# A minibinder against the sheet of a DUF424 protein

A methionine sat on a strand near the end of the target, with valines, a leucine and aromatic rings around it and polar loops at the edges. This surface belonged to a DUF424 family protein from Thermogladius, and a 93-residue minibinder lay against it, using its first and third helices.

The target sequence, possibly one domain of the protein: MRVYVKTYNTESGLLVAACDEDVLGLRLVDESRGINFYVDPSFFKGEVLDVDKAVKVLRKASMANIVGNSIVGRAISEGLVREDTVLVVNGVKVAMFVTL

The starting binder: EEELEKRFEELFILVFDLVKEVKKAAKKDPEKRRAALADLYDAKDIIKLLKKALKEAKKKGDFEGYDEVNRRLDNFLVMIDLLINQVERELEQ

Predicted complex (target, then binder):
């Protein structure tokens, strides 16, 4: 599985935006919850990596926004994100994590 | 356009720093935990006010880029909600 990974060097640490290849550019909407999330290529479309390499980048992150069932599922299994904090919109998992 | 991108990066960093401070406060003191969580809700309200101001500005005249700015603010609301949920669930442990 291929994952887009884009990194941002900030004064507060490394910010990583990652998403599965098949969700880039999707608008995830759930009006009943007031959710409107765009998987914006300008934020998410970076280097294309396999999932194993994407996880290695995520482990370096101070903060990450990750979208897609493959990369989010892997982040859960690696202990980066708790499953009960993951948002599911139209069958697509959306998550964030922050490390101290 | 480049100025707009820089403004959103700055906003993202501010939210990021706010979440770090909330998590640090939450570990130290239940009362400070509540205050820090309230700061996240205040940030959410500020984003909502920005969206309202943006909509009013569009009504008064042409506003090129309204859809893009509004879309980014919607994304920030989702990100803030995700972070609030994380803090609340971690505190329940």
């Amino acid at each position: 599985m291929r994952v887009y990974v884009k990194t941002y060097n900030t004064e507060s640490g490394l910010l990583v935006a990652a998403c599965d290849e098949d969700v880039l550019g999707l608008r995830l909407v759930d009006e009943s919850r007031g959710i409107n999330f765009y998987v914006d290529p300008s934020f998410f479309k970076g280097e294309v990596l396999d999932v194993d390499k994407a996880v290695k980048v995520l482990r370096k992150a101070s903060m990450a926004n990750i979208v897609g069932n493959s990369i989010v599922g892997r982040a859960i299994s690696e202990g980066l994100v708790r499953e009960d904090t993951v948002l599911v919109v139209n069958g697509v998992k959306v998550a964030m994590f922050v490390t101290l | 356009e480049e100025e707009l991108e820089k403004r959103f990066e700055e906003l993202f960093i501010l939210v990021f720093d706010l979440v770090k401070e909330v998590k640090k406060a939450a570990k130290k003191d239940p009362e400070k935990r509540r205050a820090a969580l309230a700061d996240l809700y205040d940030a959410k309200d500020i984003i909502k006010l920005l969206k309202k101001a943006l909509k009013e500005a569009k009504k008064k005249g042409d506003f090129e880029g309204y859809d893009e700015v509004n879309r980014r603010l919607d994304n920030f609301l989702v990100m803030i909600d995700l972070l609030i949920n994380q803090v609340e669930r971690e505190l329940e442990q």

Every structure and outcome here reflects how a prediction model saw the interface, with nothing measured in a lab. A script made each variant from the best design so far, called the template. Changed residues always belong to the binder, and the partners they touch belong to the target.

## Helix 1 and the Ser12 loop

The first variant changed Ile13 to Val and Phe16 to Leu. Ile13 had rested on Thr10, and Phe16 on Ser12, Ser62, Met63 and Val98. Predicted binding was essentially unchanged, so the template stayed. Val13 had no steady partner, while Leu16 kept all but Val98, suggesting that an aromatic ring was dispensable here.

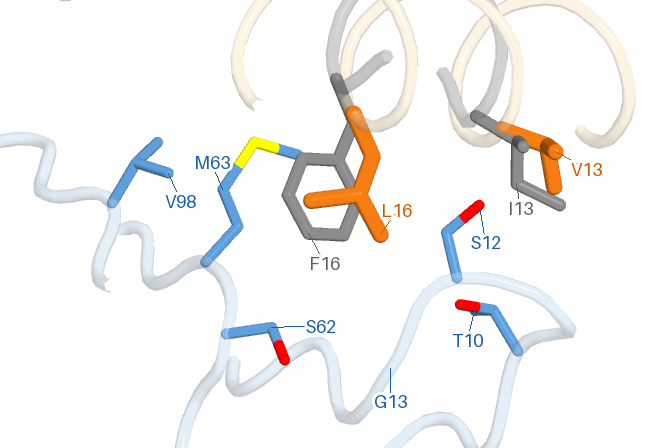
Phe16 to Leu and Ile13 to Val near target Thr10, Ser12 and Met63, with old side chains gray, new ones orange and target residues blue. Dashes in these pictures mark polar contacts in a single prediction; only those that persist from model to model count as bonds in the text.

Next came Phe16 to Asn, Asp17 to Ile and Asn85 to Asp. Besides Phe16's packing, these involved Asp17's hydrogen bond to Ser12 and Asn85's faint contact with Asp84 and Thr85. The variant came out far behind in the prediction, with no reliable placement on the target. Repulsion between the new aspartate and target Asp84 may have contributed.

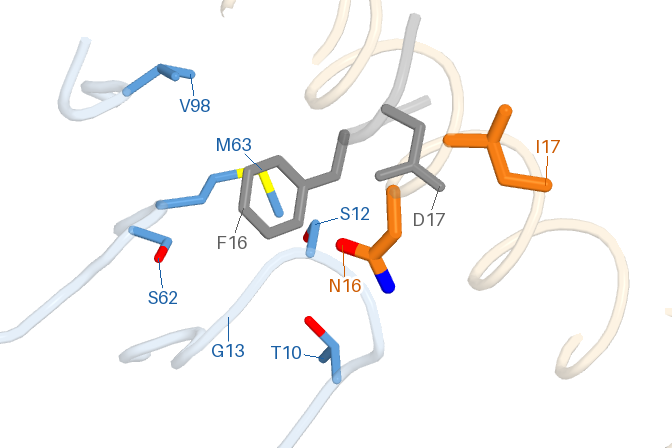
Phe16 to Asn and Asp17 to Ile, with target Ser12, Ser62, Met63 and Val98.

## The strands and their rim

On helix 3, Val78 to Ile was paired with Gln86 to Ile. Val78 had touched Phe37, while Gln86 had lain against Thr85 and hydrogen-bonded to the Met96 backbone. The pair was predicted to be neutral and was not kept. Ile78 also reached Ile35 and Leu87, and Ile86 packed on Thr85 and Met96, but losses along helix 1 may have offset these gains.

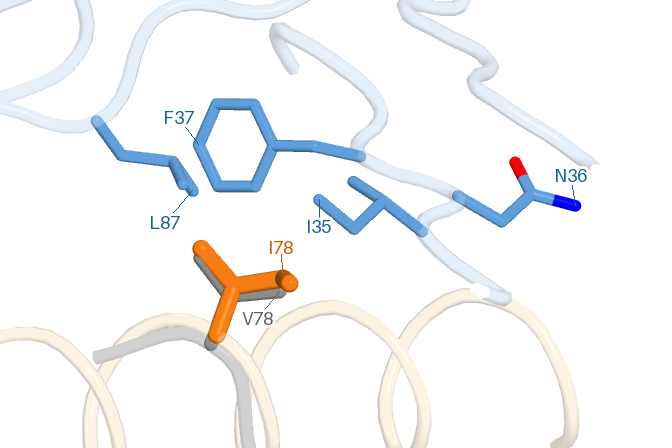
Val78 to Ile, with target Ile35, Phe37 and Leu87.

Another variant changed Glu5 to Ile and Asp17 to Arg. Glu5 had grazed Ser42, and Asp17 had bonded to Ser12. It ranked about level with the template, which stayed. Ile5 found no lasting partner, and Arg17 formed a salt bridge with Glu11, a trade of polar contacts that apparently gained little.

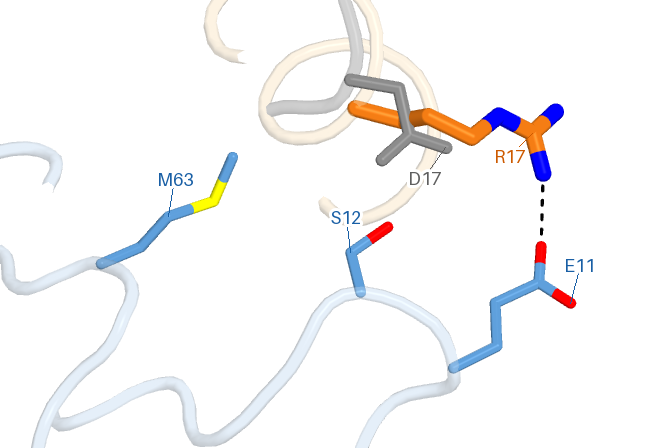
Asp17 to Arg, with target Glu11, Ser12 and Met63.

Phe16 to Gln was then combined with Leu82 to Ile. Phe16 had spanned Ser12, Ser62, Met63 and Val98, and Leu82 had nestled among Leu87, Val94, Ala95 and Met96. Predicted binding was reduced. Gln16 touched only Met63, while Ile82 kept leucine's partners. Either thinner packing at 16 or isoleucine's different shape could have been the cost.

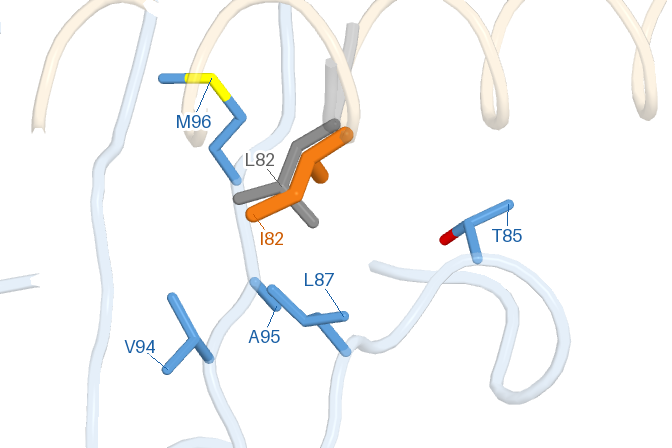
Leu82 to Ile, with target Leu87, Val94, Ala95 and Met96.

Farther along helix 3 came Leu83 to Met and Arg89 to Gly. Leu83 had touched Met96, and Arg89 had lain across Asp84 and Thr85, bonding to the Asp84 backbone. The changes were expected to leave affinity about the same and were dropped. Met83 still met Met96, while Gly89 only brushed Arg82, so the arginine's contacts seemed to matter little.

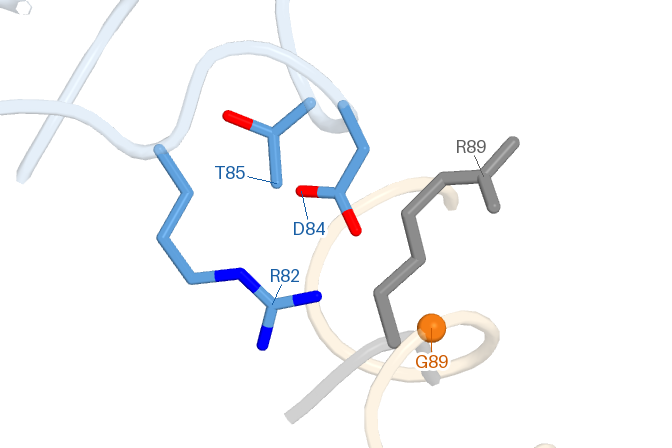
Arg89 to Gly, with target Arg82, Asp84 and Thr85.

Asp74 to Leu and Leu82 to Val followed. Asp74 had leaned on Asn36, and Leu82 on the hydrophobic patch around Val94. This variant ranked far lower, and the model could not dock it confidently. Valine is shorter than leucine and less suited to a helix, so it may have underfilled the patch, though Leu74 could share the blame.

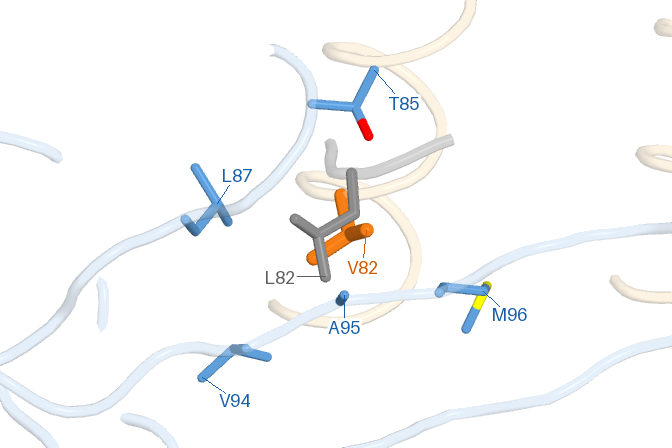
Leu82 to Val, with target Leu87, Val94, Ala95 and Met96.

The next variant changed Phe12 to Tyr and Val78 to His. Phe12 had sat among Leu15, Phe43, Met63 and Met96, with Val78 on Phe37. The pair was predicted to be deleterious. Tyr12 retained only Phe43, while His78 touched Ile35, Asn36 and Phe37 and bonded to the Asn36 backbone. In this pose, the added polar groups may have fitted their greasy surroundings poorly.

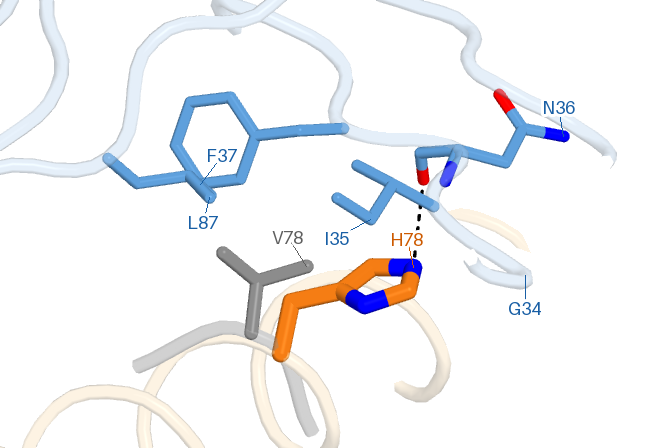
Val78 to His, with target Ile35, Asn36, Phe37 and Leu87.

## From Tyr38 across to Met96

Arg71 to Glu came with Asn75 to Pro. Arg71 had touched Tyr38 and the similarly charged Arg27. Asn75 had packed on Phe37 and Tyr38 and hydrogen-bonded to the Tyr38 backbone. Predicted binding was greatly reduced, and no dependable pose emerged. Proline cannot make that bond and distorts helices, which probably overwhelmed any benefit from reversing the charge.

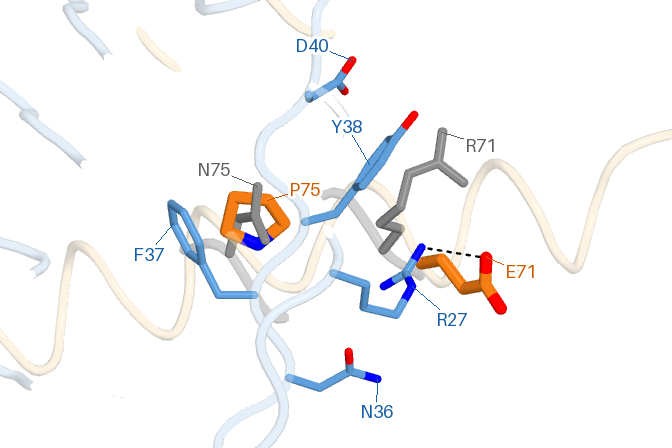
Asn75 to Pro and Arg71 to Glu, with target Arg27, Phe37 and Tyr38.

Phe16 to Asn and Asp17 to Ile then returned, alongside Arg71 to Val. The old residues had respectively packed around Met63, bonded to Ser12 and lain against Arg27 and Tyr38. This variant came out far ahead in the prediction and became the template. The binder shifted: Asn16 bonded to Ser12, Ile17 had no steady partner, Val71 kept Tyr38, and binder Phe8 met target Tyr8, Ser42 and Phe43.

Removing the positive charge beside Arg27 plausibly helped. The same helix 1 changes had fared very poorly in company with Asp85 and Arg71, so those positions mattered, although neither was tested alone.

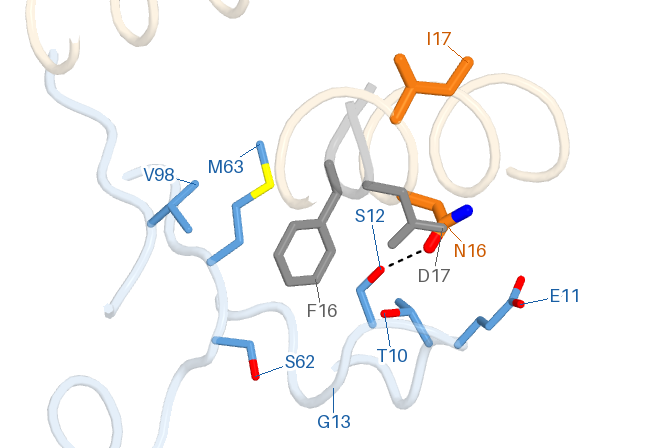
Phe16 to Asn and Asp17 to Ile, with target Thr10, Ser12, Ser62 and Met63.

On this template, Phe12 to Tyr was joined by Leu91 to Phe. Phe12 had by now moved onto Tyr8, Thr10 and Leu15, and Leu91 touched Leu100. Predicted binding was improved, and both changes were carried forward. The pose moved again, with Tyr12 packing on Phe43 and hydrogen-bonding to Asp40, while Phe91 had no regular contact. Binder Glu9 gained a salt bridge with target Lys6 as binder Phe8 lost its new partners. Unlike in the earlier tyrosine variant, the hydroxyl had an acceptor, which may explain the difference.

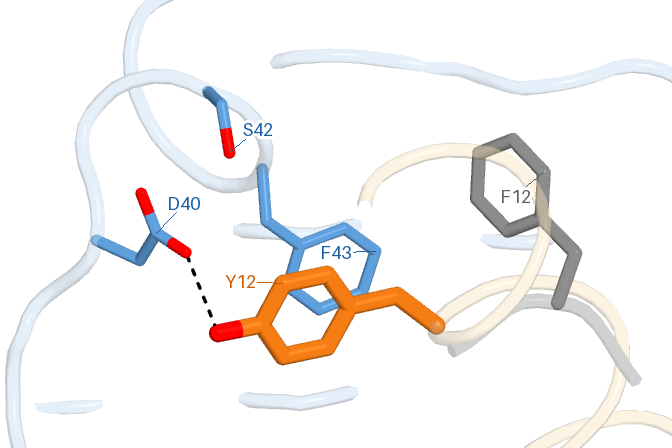
Phe12 to Tyr, with target Asp40, Ser42 and Phe43 and the old binder laid onto the new pose.

Glu68 to Gln and Gln86 to Ile came next. Glu68 had no steady partner, while Gln86 packed on Thr85 and Met96 and bonded to the latter's backbone. The variant ranked higher and became the template. Gln68 stayed clear of the target, Ile86 kept the packing, and binder Lys23 engaged the Val98 backbone and Leu100. Isoleucine may suit the methionine surface, but it had appeared in a neutral variant before, so the new pose or the charge removed at 68 could also have mattered.

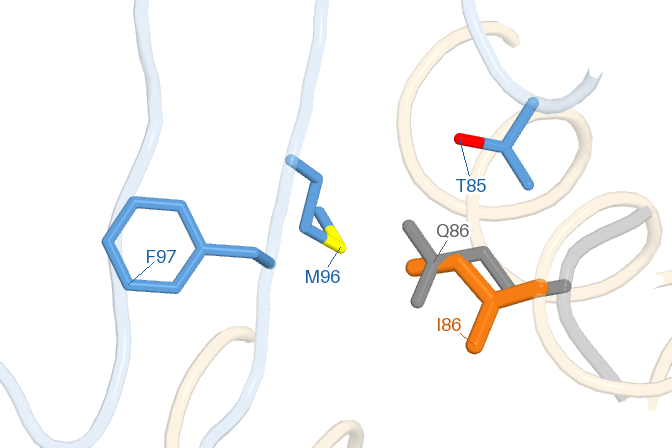
Gln86 to Ile, with target Thr85, Met96 and Phe97.

The following variant changed Asn75 to Leu and Ile86 to Val. Asn75 still gripped Phe37 and Tyr38, and Ile86 covered Thr85 and Met96. The changes were expected to reduce affinity sharply, and the binder's position became uncertain. Leucine is close to asparagine in size but cannot bond to the Tyr38 backbone, a likely loss that the shorter Val86 may have compounded.

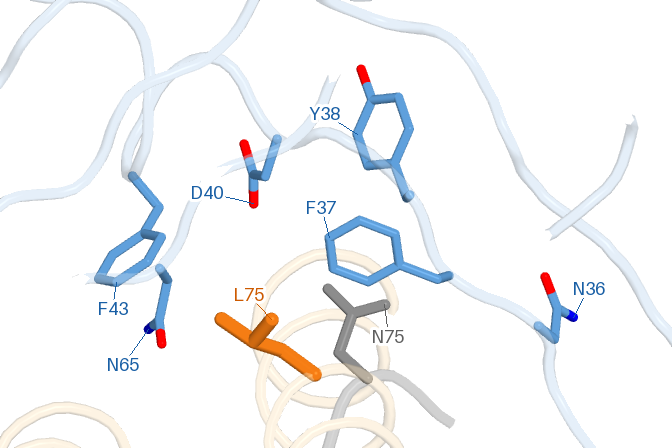
Asn75 to Leu, with target Phe37, Tyr38 and Asp40.

## Asp40, Ser62 and the flanking contacts

Asp67 to Lys was paired with Arg72 to Lys. Asp67 had no lasting contact, while Arg72 formed a salt bridge with Asp40. The variant ranked far lower. Neither lysine held onto the target, and binder Tyr12 lost Asp40 too. Positive charge alone was apparently insufficient at 72, where arginine's reach and forked tip may have mattered, although Lys67's effect could not be separated.

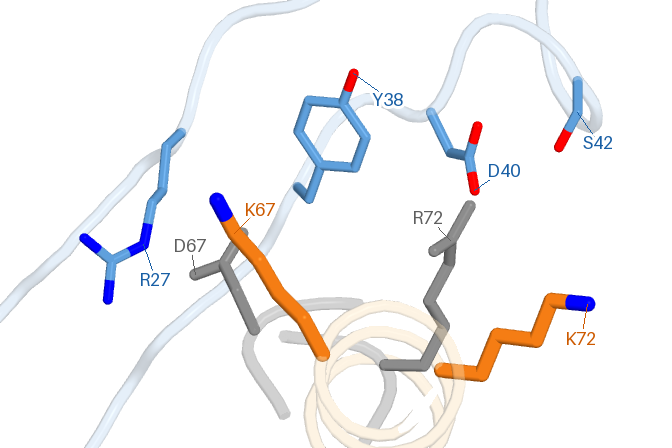
Arg72 to Lys and Asp67 to Lys, with target Arg27, Tyr38, Asp40 and Ser42.

Glu5 to Ile reappeared with Lys20 to Arg. Glu5 had rested on Ser42. Lys20 had stretched over Met63, Val98 and Leu100, bonding to Ser62 and the Ser12 backbone. The pair was predicted to be strongly deleterious. Neither new residue kept a steady partner, and the shifted binder lost its links to target Lys6 and Asp40. Ile5 had been tolerated in the earlier pose, making the bulkier arginine the likelier cause.

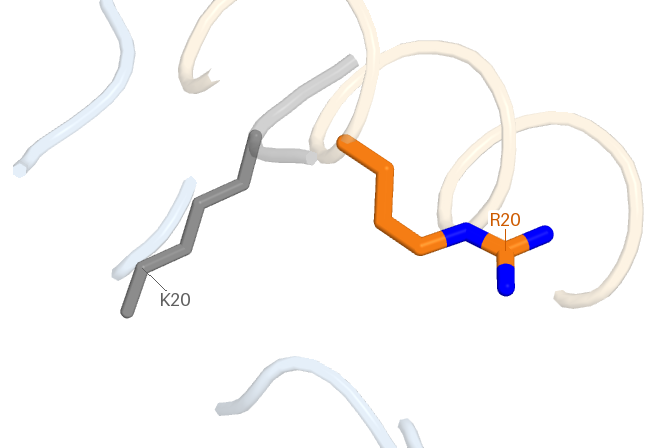
Lys20 to Arg, with the old binder laid onto the new pose and no target residue near enough to draw.

Asn16 to Trp was tried with Asn75 to Met. In the template, Asn16 touched Leu15 and Met63 and bonded to Asn65, while Asn75 held the Tyr38 backbone. The variant fell far behind in the prediction, lacking a trustworthy pose. Tryptophan may have crowded its site, and methionine could not supply asparagine's hydrogen bond.

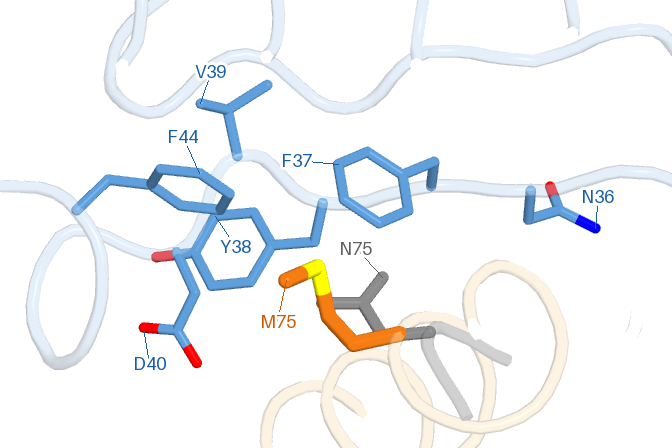
Asn75 to Met, with target Phe37, Tyr38 and Asp40 and the variant laid onto the template's pose.

Lys20 to Asn came with Val71 to Gln. Lys20 had linked Ser12 and Ser62 to the Val98 region, and Val71 had packed on Tyr38. Predicted binding was much reduced. Gln71 still touched Tyr38, but Asn20 merely skimmed Ser12, and the pose shifted, separating binder Glu9 from target Lys6. Asparagine was probably too short to replace lysine.

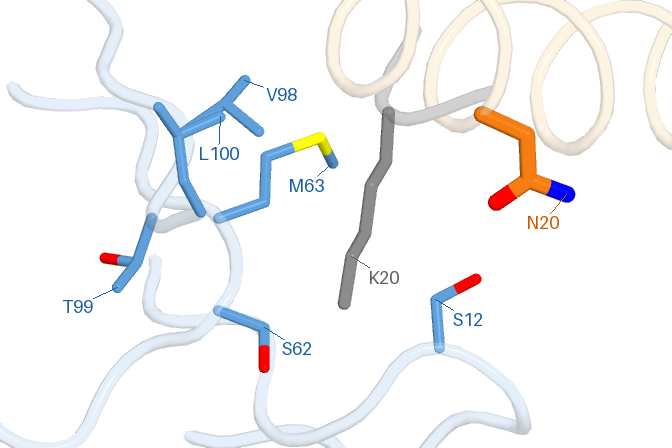
Lys20 to Asn, with target Ser12, Ser62, Met63, Val98 and Leu100.

## What this surface wants

The best design carried Tyr12, Asn16, Ile17, Gln68, Val71, Ile86 and Phe91. It ranked far above the start, with a confidently predicted interface.

Its sequence: EEELEKRFEELYILVNILVKEVKKAAKKDPEKRRAALADLYDAKDIIKLLKKALKEAKKKGDFEGYDQVNVRLDNFLVMIDLLINIVEREFEQ

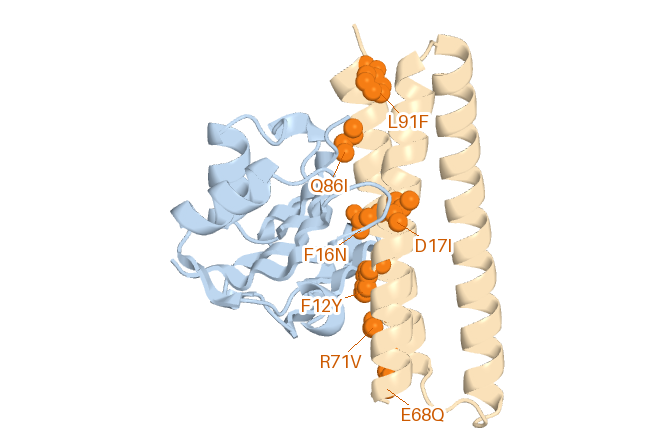
The final complex, with the target pale blue, the binder pale orange and side chains that differ from the start as orange spheres.

Because changes always came in groups, each preference is an inference. On binder helix 3, the predictions favored leucine at 82 for the patch around target Val94, with Val78 on target Phe37 and Met79 and Ile86 on target Met96. They also favored asparagine at 75 for the target's Tyr38 backbone, arginine at 72 for its Asp40, and a small uncharged residue at 71, near its Arg27.

On binder helix 1, the predictions favored lysine at 20, long enough to cross target Val98 and bond to target Ser12 and Ser62. In the final pose, Asn16 and Tyr12 suited sites with polar partners, target Asn65 and Asp40, while binder Glu9 paired with target Lys6.

The predictions argued against replacing binder Lys20, Arg72, Asn75 or Leu82, even with close relatives, and less firmly against tryptophan at 16 or an acid at 85. Overall, they favored a hydrophobic center bordered by polar side chains of the right length and shape to meet their partners.